# Editing a nanobody against CusF

The target is the Cu/Ag efflux protein CusF from Roseiarcus, possibly just one domain of it.

Target sequence: MRRLRPVAMAIVALGLATSLAGGQEATSGIFAGHGRVEAVAPGTGALTIVHDDIEGFMPAMEMMYKVKTPDLSRDLRPGDAIDFKIDASTYTVIQVTRVLGAK

Starting nanobody: QVQLQESGGGLVQAGGSLRLSCKASGISVSSVGVTWYRQAPGKERELVALIGRDKGTFTVDSVKGRFTISRDNVQNTVYLEMNNLKPEDTAVYYCNASDLRELKEYWGQGTQVTVSS

Modelled complex:
Amino acid sequence: MRRLRPVAMAIVALGLATSLAGGQEATSGIFAGHGRVEAVAPGTGALTIVHDDIEGFMPAMEMMYKVKTPDLSRDLRPGDAIDFKIDASTYTVIQVTRVLGAK
Amino acid sequence: QVQLQESGGGLVQAGGSLRLSCKASGISVSSVGVTWYRQAPGKERELVALIGRDKGTFTVDSVKGRFTISRDNVQNTVYLEMNNLKPEDTAVYYCNASDLRELKEYWGQGTQVTVSS
Repeated sequence: MRRLRPVAMAIVALGLATSLAGGQEATSGIFAGHGRVEAVAPGTGALTIVHDDIEGFMPAMEMMYKVKTPDLSRDLRPGDAIDFKIDASTYTVIQVTRVLGAK
Repeated sequence: QVQLQESGGGLVQAGGSLRLSCKASGISVSSVGVTWYRQAPGKERELVALIGRDKGTFTVDSVKGRFTISRDNVQNTVYLEMNNLKPEDTAVYYCNASDLRELKEYWGQGTQVTVSS
């Protein structure tokens, strides 16, 4: 349910009865993640991240992700803790924030 | 030289099953992230499933419950098991291996999956 959308649907039901009819292309959307940078590609800015579960998207894992622009990862280094946003339709990180003082 | 070779595609009726293989040489599947993509004619390539370096896996919702990705380190191969196939699953399927430290990508040549109604 989103304030920009009809407030109706949090849960999908059976058949045609629900607007979320399960038939949504559920690989779309922006998802928030938290993890640690293990590597950064110098030219492209791609990141290897060991991350926690990304709610609604994917479980914890270590994986490489493209970034929307190389500037997003310019100041990141191996070992940095980050919060990030990933676009599920492109499998691309679109926001990154270094978490200072994180454990 | 790193090479990825997909196999296991073919023609199958709706409701059928196929298992795709992505066999690697020149690199260990235990050291990479592996992603399966597919591309139908006239459409952009889309992610289908991925497996991180360890055991974390993900499948997109349109194939969740039908497709399973797995890795066999002994045979140096990643599999995509596809069950309950539908005509909309028709595409060329590609595997992509990502070196998680050097951040280099490798692609296979693709294998055709055709699901007839």

All structures and outcomes here are model predictions, not experimental measurements. Residues are numbered sequentially along each chain, with no antibody numbering scheme.

The starting design sits against the target's strands and an adjoining loop. In the binder's CDR3, L100 packs on target T48, E62, M63 and M64 and makes a backbone hydrogen bond to T48. Binder L103 covers target A39, V40, A41, A46, L47, T48 and M64. Binder S98 and E105 also touch M64, while R101 forms a salt bridge with target E62.

In CDR2, R53 engages the same E62, L50 rests on target M61, and F58 lies against target loop residues F57 and M58. The binder's framework L47 meets target Y91. This design is the first baseline, and every edit is made to the binder.

## L50S

With L50S, predicted affinity falls sharply. Leucine at this CDR2 position packs against target M61, whereas the serine variant cannot be placed confidently on the target. A small polar side chain probably offers the methionine too little hydrophobic surface. L50 stays.

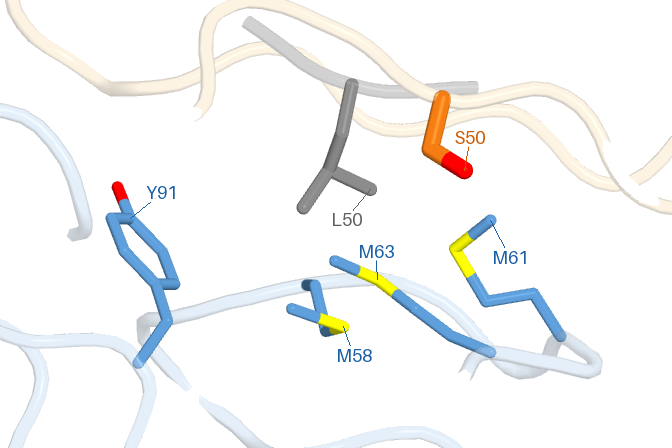
L50S beside target M58, M61, M63 and Y91, with the old side chain gray, the new one orange and target residues blue. Here and below, any dashes link polar atoms that lie close in one sampled model; a bond that most other predictions lack is treated as absent in the text.

## D99E and L100I

Against the target, the D99E and L100I variant is predicted to perform far worse than the baseline, and no reliable pose emerges. D99 has no steady target contact, but its CDR3 neighbour L100 nestles among target T48 and E62 to M64. Isoleucine branches closer to the backbone and may fit poorly there, although the two edits cannot be judged separately. Neither is kept.

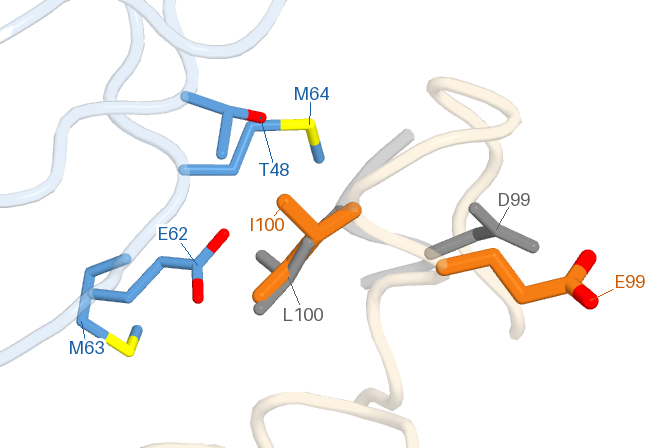
D99E and L100I with target T48, E62, M63 and M64.

## R53G and S98Q

For R53G with S98Q, the predicted binding outlook is positive. In CDR2, glycine gives up arginine's salt bridge to target E62 but keeps the hydrogen bond between their backbones. In CDR3, glutamine packs on target M64 as serine does, while binder E105 loses touch with it.

The salt bridge from position 53 thus appears dispensable. Glycine may ease the backbone pairing, or glutamine may cover the methionine better, but neither edit can take the credit alone. Both enter the baseline.

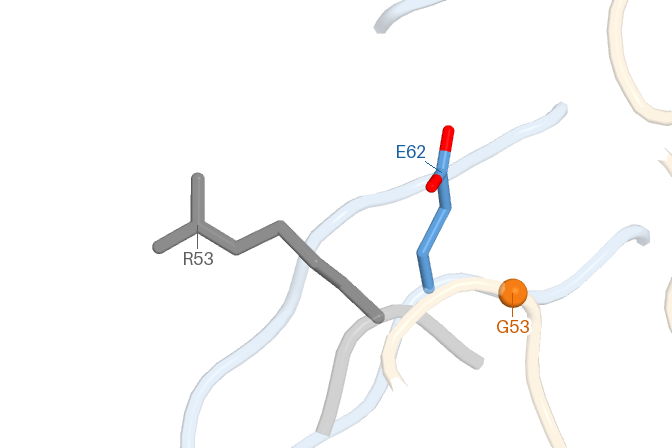
R53G next to target E62.

## L100Y

The L100Y variant should bind far less tightly than the baseline. Leucine's packing and backbone hydrogen bond to target T48 give way to an uncertain pose. A long, rigid aromatic side chain may not fit the space beside target M63 and M64. L100 stays.

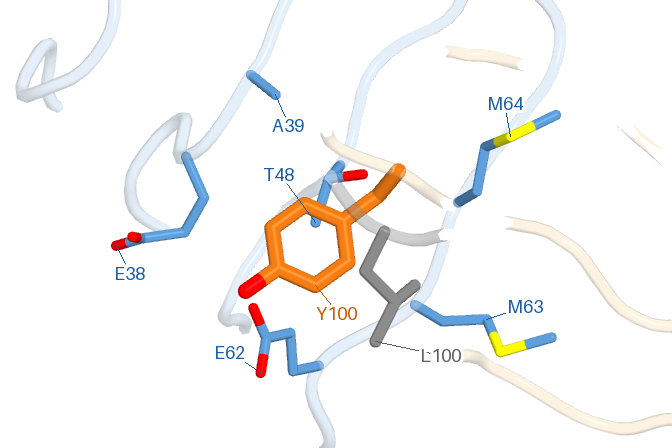
L100Y laid onto the earlier design's pose, with target E38, A39, T48, E62, M63 and M64.

## G53Y

The computed verdict on G53Y is a severely impaired binder. Glycine pairs its backbone with target E62, while the tyrosine variant finds no convincing placement. Since arginine also allows that pairing, the difficulty may be the stiff ring more than the presence of a side chain. G53 stays.

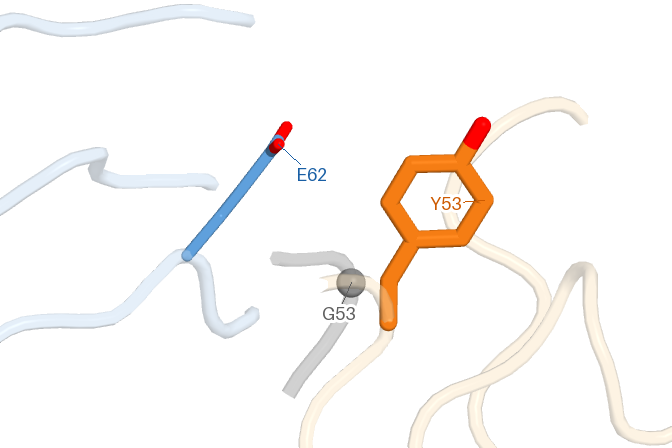
G53Y next to target E62.

## F58A

Swap in F58A and the predicted binding ends up much weaker. The CDR2 phenylalanine packs on target F57 and M58, but alanine touches P59 instead. The pose shifts, and binder R101 loses a salt bridge it makes with target E38 in this baseline. A methyl group seems too small to replace the ring against this loop, so F58 stays.

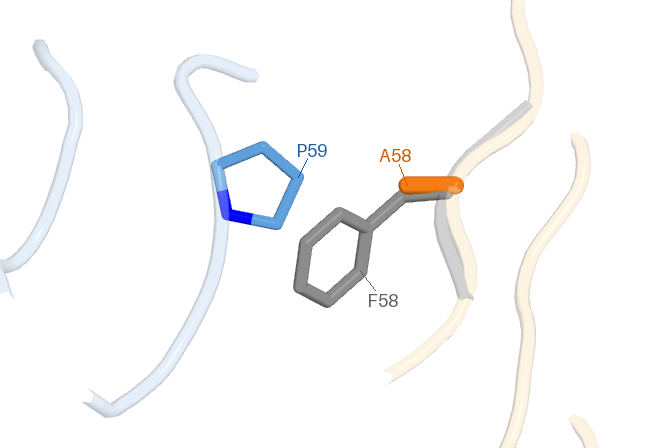
F58A near target P59, with the old binder laid onto the new pose.

## L100H

With L100H, modelled affinity drops steeply and the pose becomes unreliable. Histidine is smaller than tyrosine, yet it too puts a flat ring with polar atoms where leucine meets target T48 and E62 to M64. The site appears to prefer leucine's aliphatic shape, and the edit is dropped.

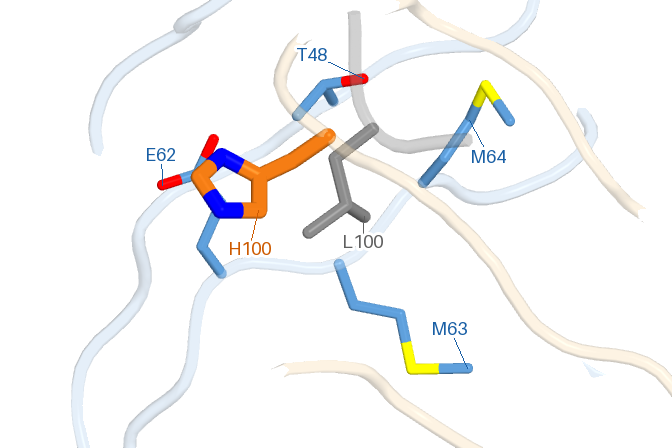
L100H among target T48, E62, M63 and M64.

## K104I

The K104I variant is predicted to perform better than the baseline. Neither lysine nor isoleucine at this CDR3 position steadily touches the target. The pose shifts and binder R101 loses its salt bridge to target E38, so the contacts do not explain the gain. An indirect effect on loop shape is possible. K104I joins the baseline.

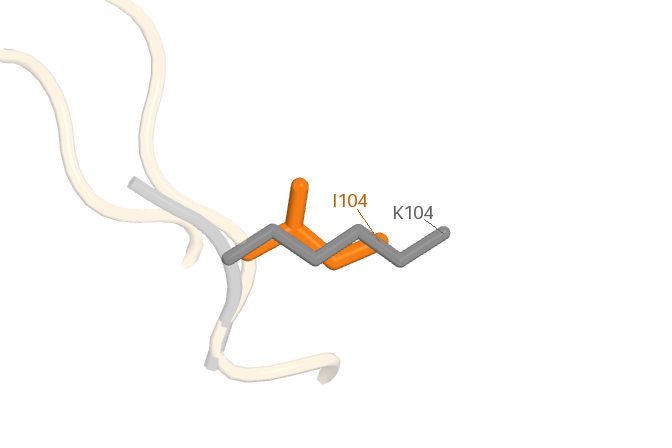
K104I, with no target residue close enough to be drawn.

## L103V

The computed outlook for L103V is negative. In this baseline, leucine packs on target A39, A41, A46, L47 and M64. Valine picks up target V40 but no longer reaches L47. Elsewhere, binder Q98 gains a hydrogen bond to the backbone of target M64, and binder E105 packs on that methionine again. These additions apparently do not make up for a shorter side chain on the hydrophobic patch. L103 stays.

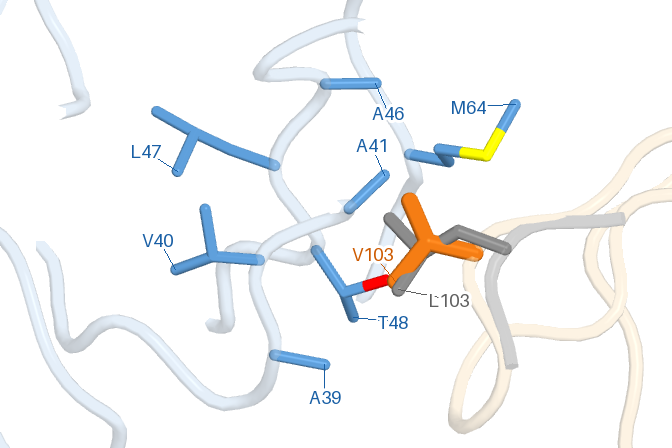
L103V over target A39, V40, A41, A46, L47, T48 and M64.

## L100Y with I104 in place

On this baseline, L100Y should bind much less tightly than its parent. Tyrosine keeps leucine's packing partners and the backbone hydrogen bond to target T48, but the pose shifts. Binder G53 loses its backbone bond to target E62, and L103 comes away from target A46 and L47. The ring seems to be accommodated at the expense of the surrounding interface, and it is not kept.

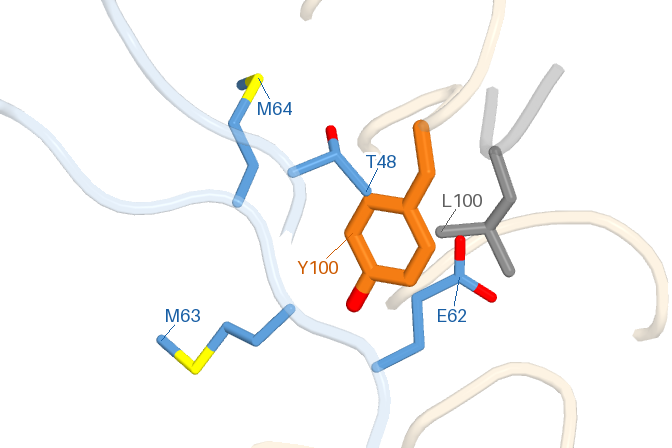
L100Y with target T48, E62, M63 and M64, the old binder laid onto the new pose.

## G56V

The predicted verdict on G56V is an impaired binder. This CDR2 glycine only grazes target A60 and M61, while valine packs on P59 and M61. The pose shifts, and binder L103 gains contact with target T48. The added packing does not explain the decline, though a branched side chain may strain a backbone suited to glycine. G56 stays.

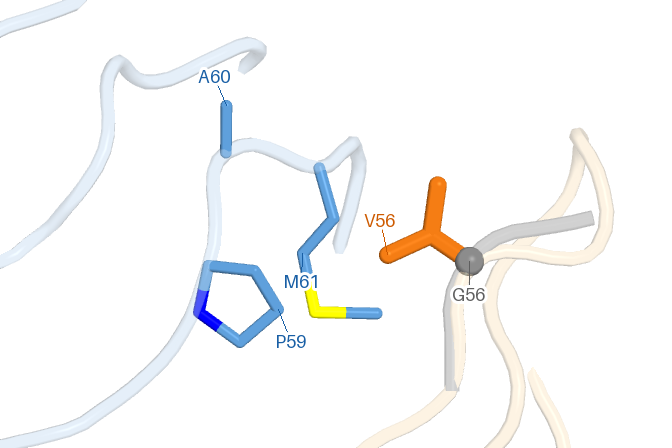
G56V near target P59, A60 and M61, with the old binder laid onto the new pose.

## L50V

Swap in L50V and the model gives a weaker binder. Leucine now spans target M61 and M63, whereas valine holds only M63, in a shifted pose. The penalty is milder than serine's on the starting design, suggesting that hydrophobicity helps but leucine's reach also matters. L50 stays.

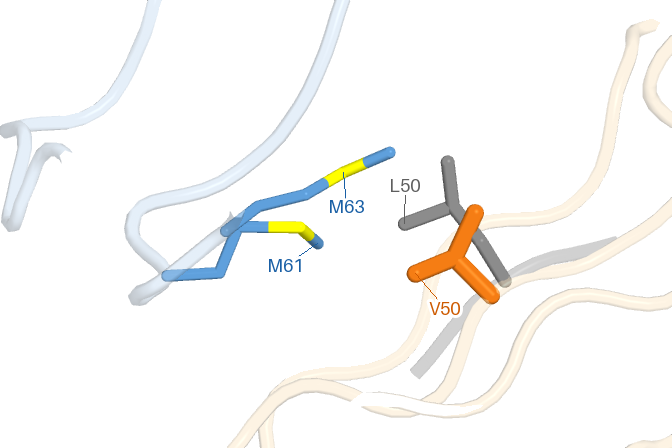
L50V beside target M61 and M63.

## F58H

With F58H, predicted affinity rises. Histidine preserves phenylalanine's packing on target F57, M58 and Y91, and adds hydrogen bonds to the F57 backbone and to Y91. A ring carrying nitrogen atoms plausibly suits a site that offers both nonpolar surface and polar partners. F58H joins the baseline.

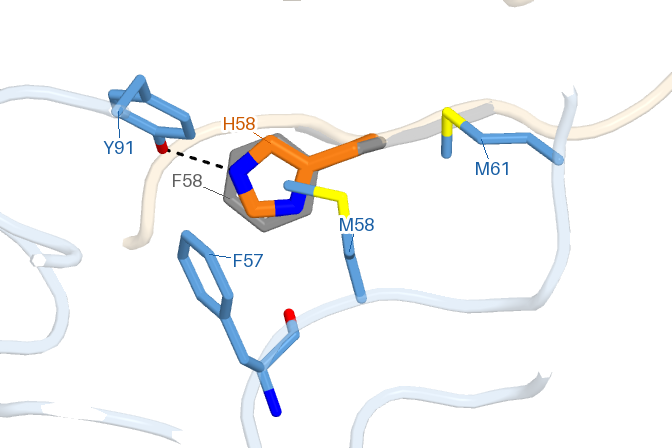
F58H among target F57, M58, M61 and Y91.

## G56V with H58 in place

Here the G56V variant is expected to perform worse than the baseline. Valine again replaces glycine's light touch on target A60 and M61 with packing on P59 and M61, and binder L50 gains contact with target M58. However, binder H58 loses its hydrogen bond to the target F57 backbone. That loss may contribute, but valine also fares worse without H58, which points to a broader preference for glycine. G56 stays.

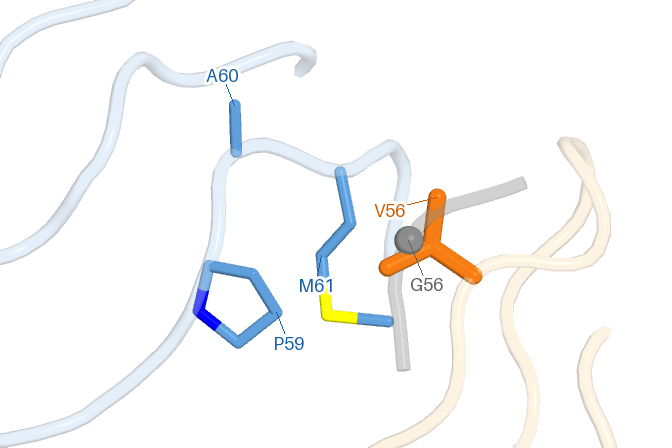
G56V near target P59, A60 and M61.

## L100Y with H58 in place

The modelled outlook for L100Y on this baseline is strongly negative. Tyrosine retains the backbone hydrogen bond to target T48 and packs on T48 and E62, but loses leucine's hold on M63 and M64. Binder G53 and R101 both lose their bonds to target E62, and L103 leaves target A46. The disruption again spreads beyond the edit, consistent with a ring that does not fit. L100 stays.

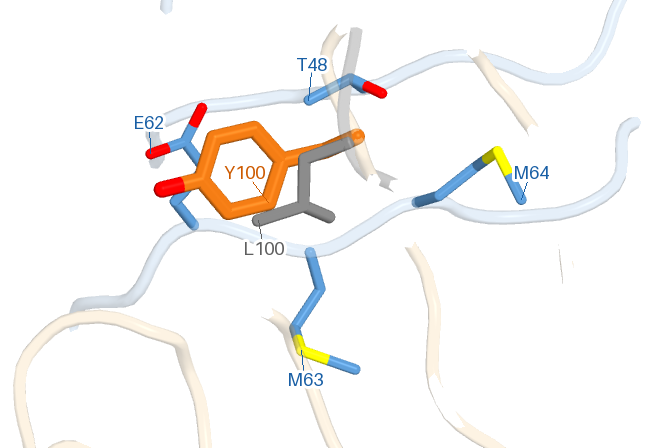
L100Y among target T48, E62, M63 and M64.

## G52D

The G52D variant should bind far less tightly than the baseline. This CDR2 glycine lies just within reach of target M61, E62 and M63. Aspartate makes no steady contact, and the binder adopts a different pose. Crowding against the target strand could be responsible, perhaps compounded by repulsion from E62. G52 stays.

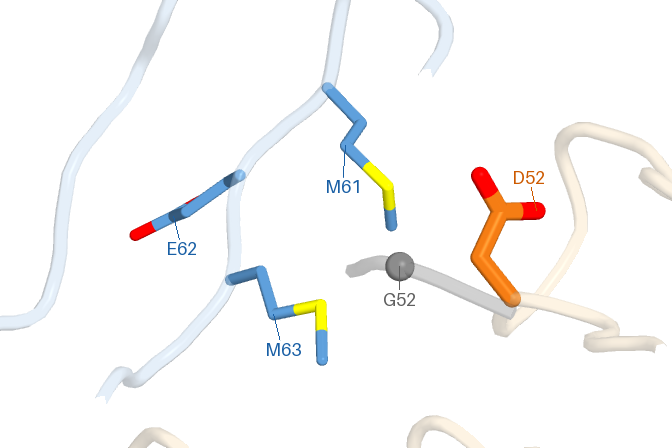
G52D beside target M61, E62 and M63.

## G52N

The computed verdict on G52N is a greatly impaired binder. Of glycine's target neighbours, asparagine brushes only M61, and the pose shifts. Binder G53 loses its backbone bond to target E62, H58 its packing on target F57, and L103 its contact with target A46, although Q98 gains a hydrogen bond to the target M64 backbone. Asparagine is neutral, so lack of room explains both edits at this position better than charge does. G52 stays.

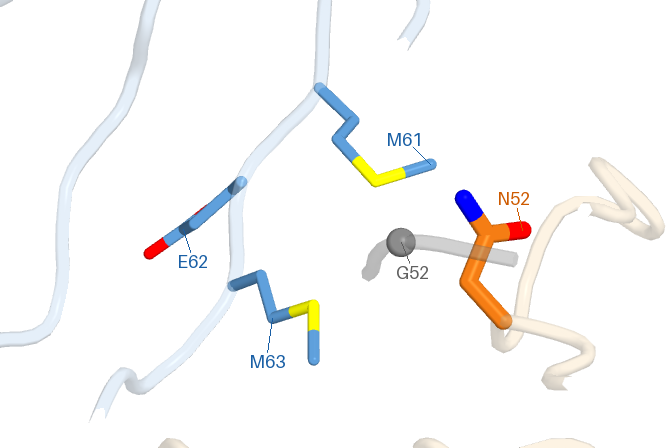
G52N beside target M61, E62 and M63.

## H58D

Swap in H58D and predicted binding ends up much weaker. Aspartate still touches target M58 and hydrogen bonds to Y91, but it loses histidine's packing on F57 and Y91 and the bond to the F57 backbone. Together with the alanine result, this suggests that polar contacts help here when a ring also supplies the packing. H58 stays.

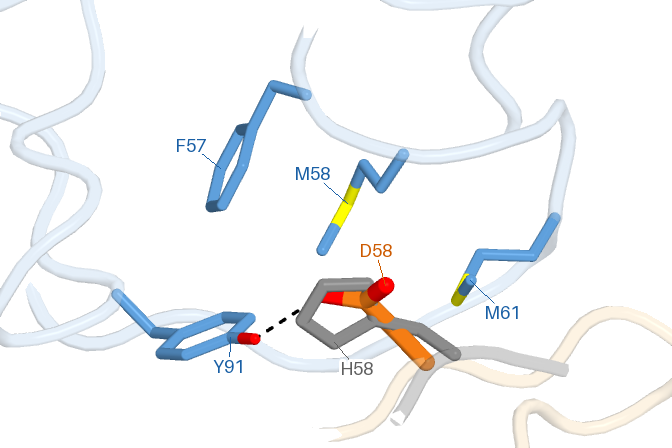
H58D among target F57, M58, M61 and Y91.

## The resulting design

The best design carries R53G, F58H, S98Q and K104I. It is predicted to bind far better than the start, with a confidently modelled interface.

Final nanobody: QVQLQESGGGLVQAGGSLRLSCKASGISVSSVGVTWYRQAPGKERELVALIGGDKGTHTVDSVKGRFTISRDNVQNTVYLEMNNLKPEDTAVYYCNAQDLRELIEYWGQGTQVTVSS

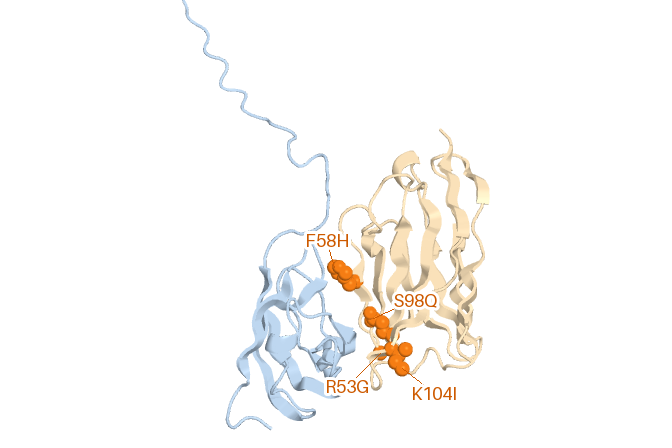
The whole final complex, with the target pale blue, the binder pale orange and side chains that differ from the start as orange spheres.

## What this target wants from a binder

In CDR3, the predictions favor leucine at position 100, against target T48 and E62 to M64, and leucine at 103, long enough to reach target L47 across the alanine-rich patch. Binder R101 complements them with salt bridges to target E38 and E62. Q98, on target M64, is supported only together with G53, and I104 helps without a steady contact.

In CDR2, they favor leucine at 50 to span target M61 and M63, and histidine at 58 to combine ring packing with hydrogen bonds at target F57 and Y91. Glycines at 52, 53 and 56 appear to let the loop lie close, with the backbone of 53 bonded to target E62. The final model also has binder D54 on target M61 and the E62 backbone, and framework L47 and D61 on target Y91 and T27 respectively, though no edit tests these binder positions.

The predictions argue against rings at 100, tyrosine at 53, shorter side chains at 50 or 103, added bulk at 52 or 56, and loss of the ring at 58. They favor side chains that fit while preserving the neighbouring contacts, since extra contacts alone do not reliably improve this design.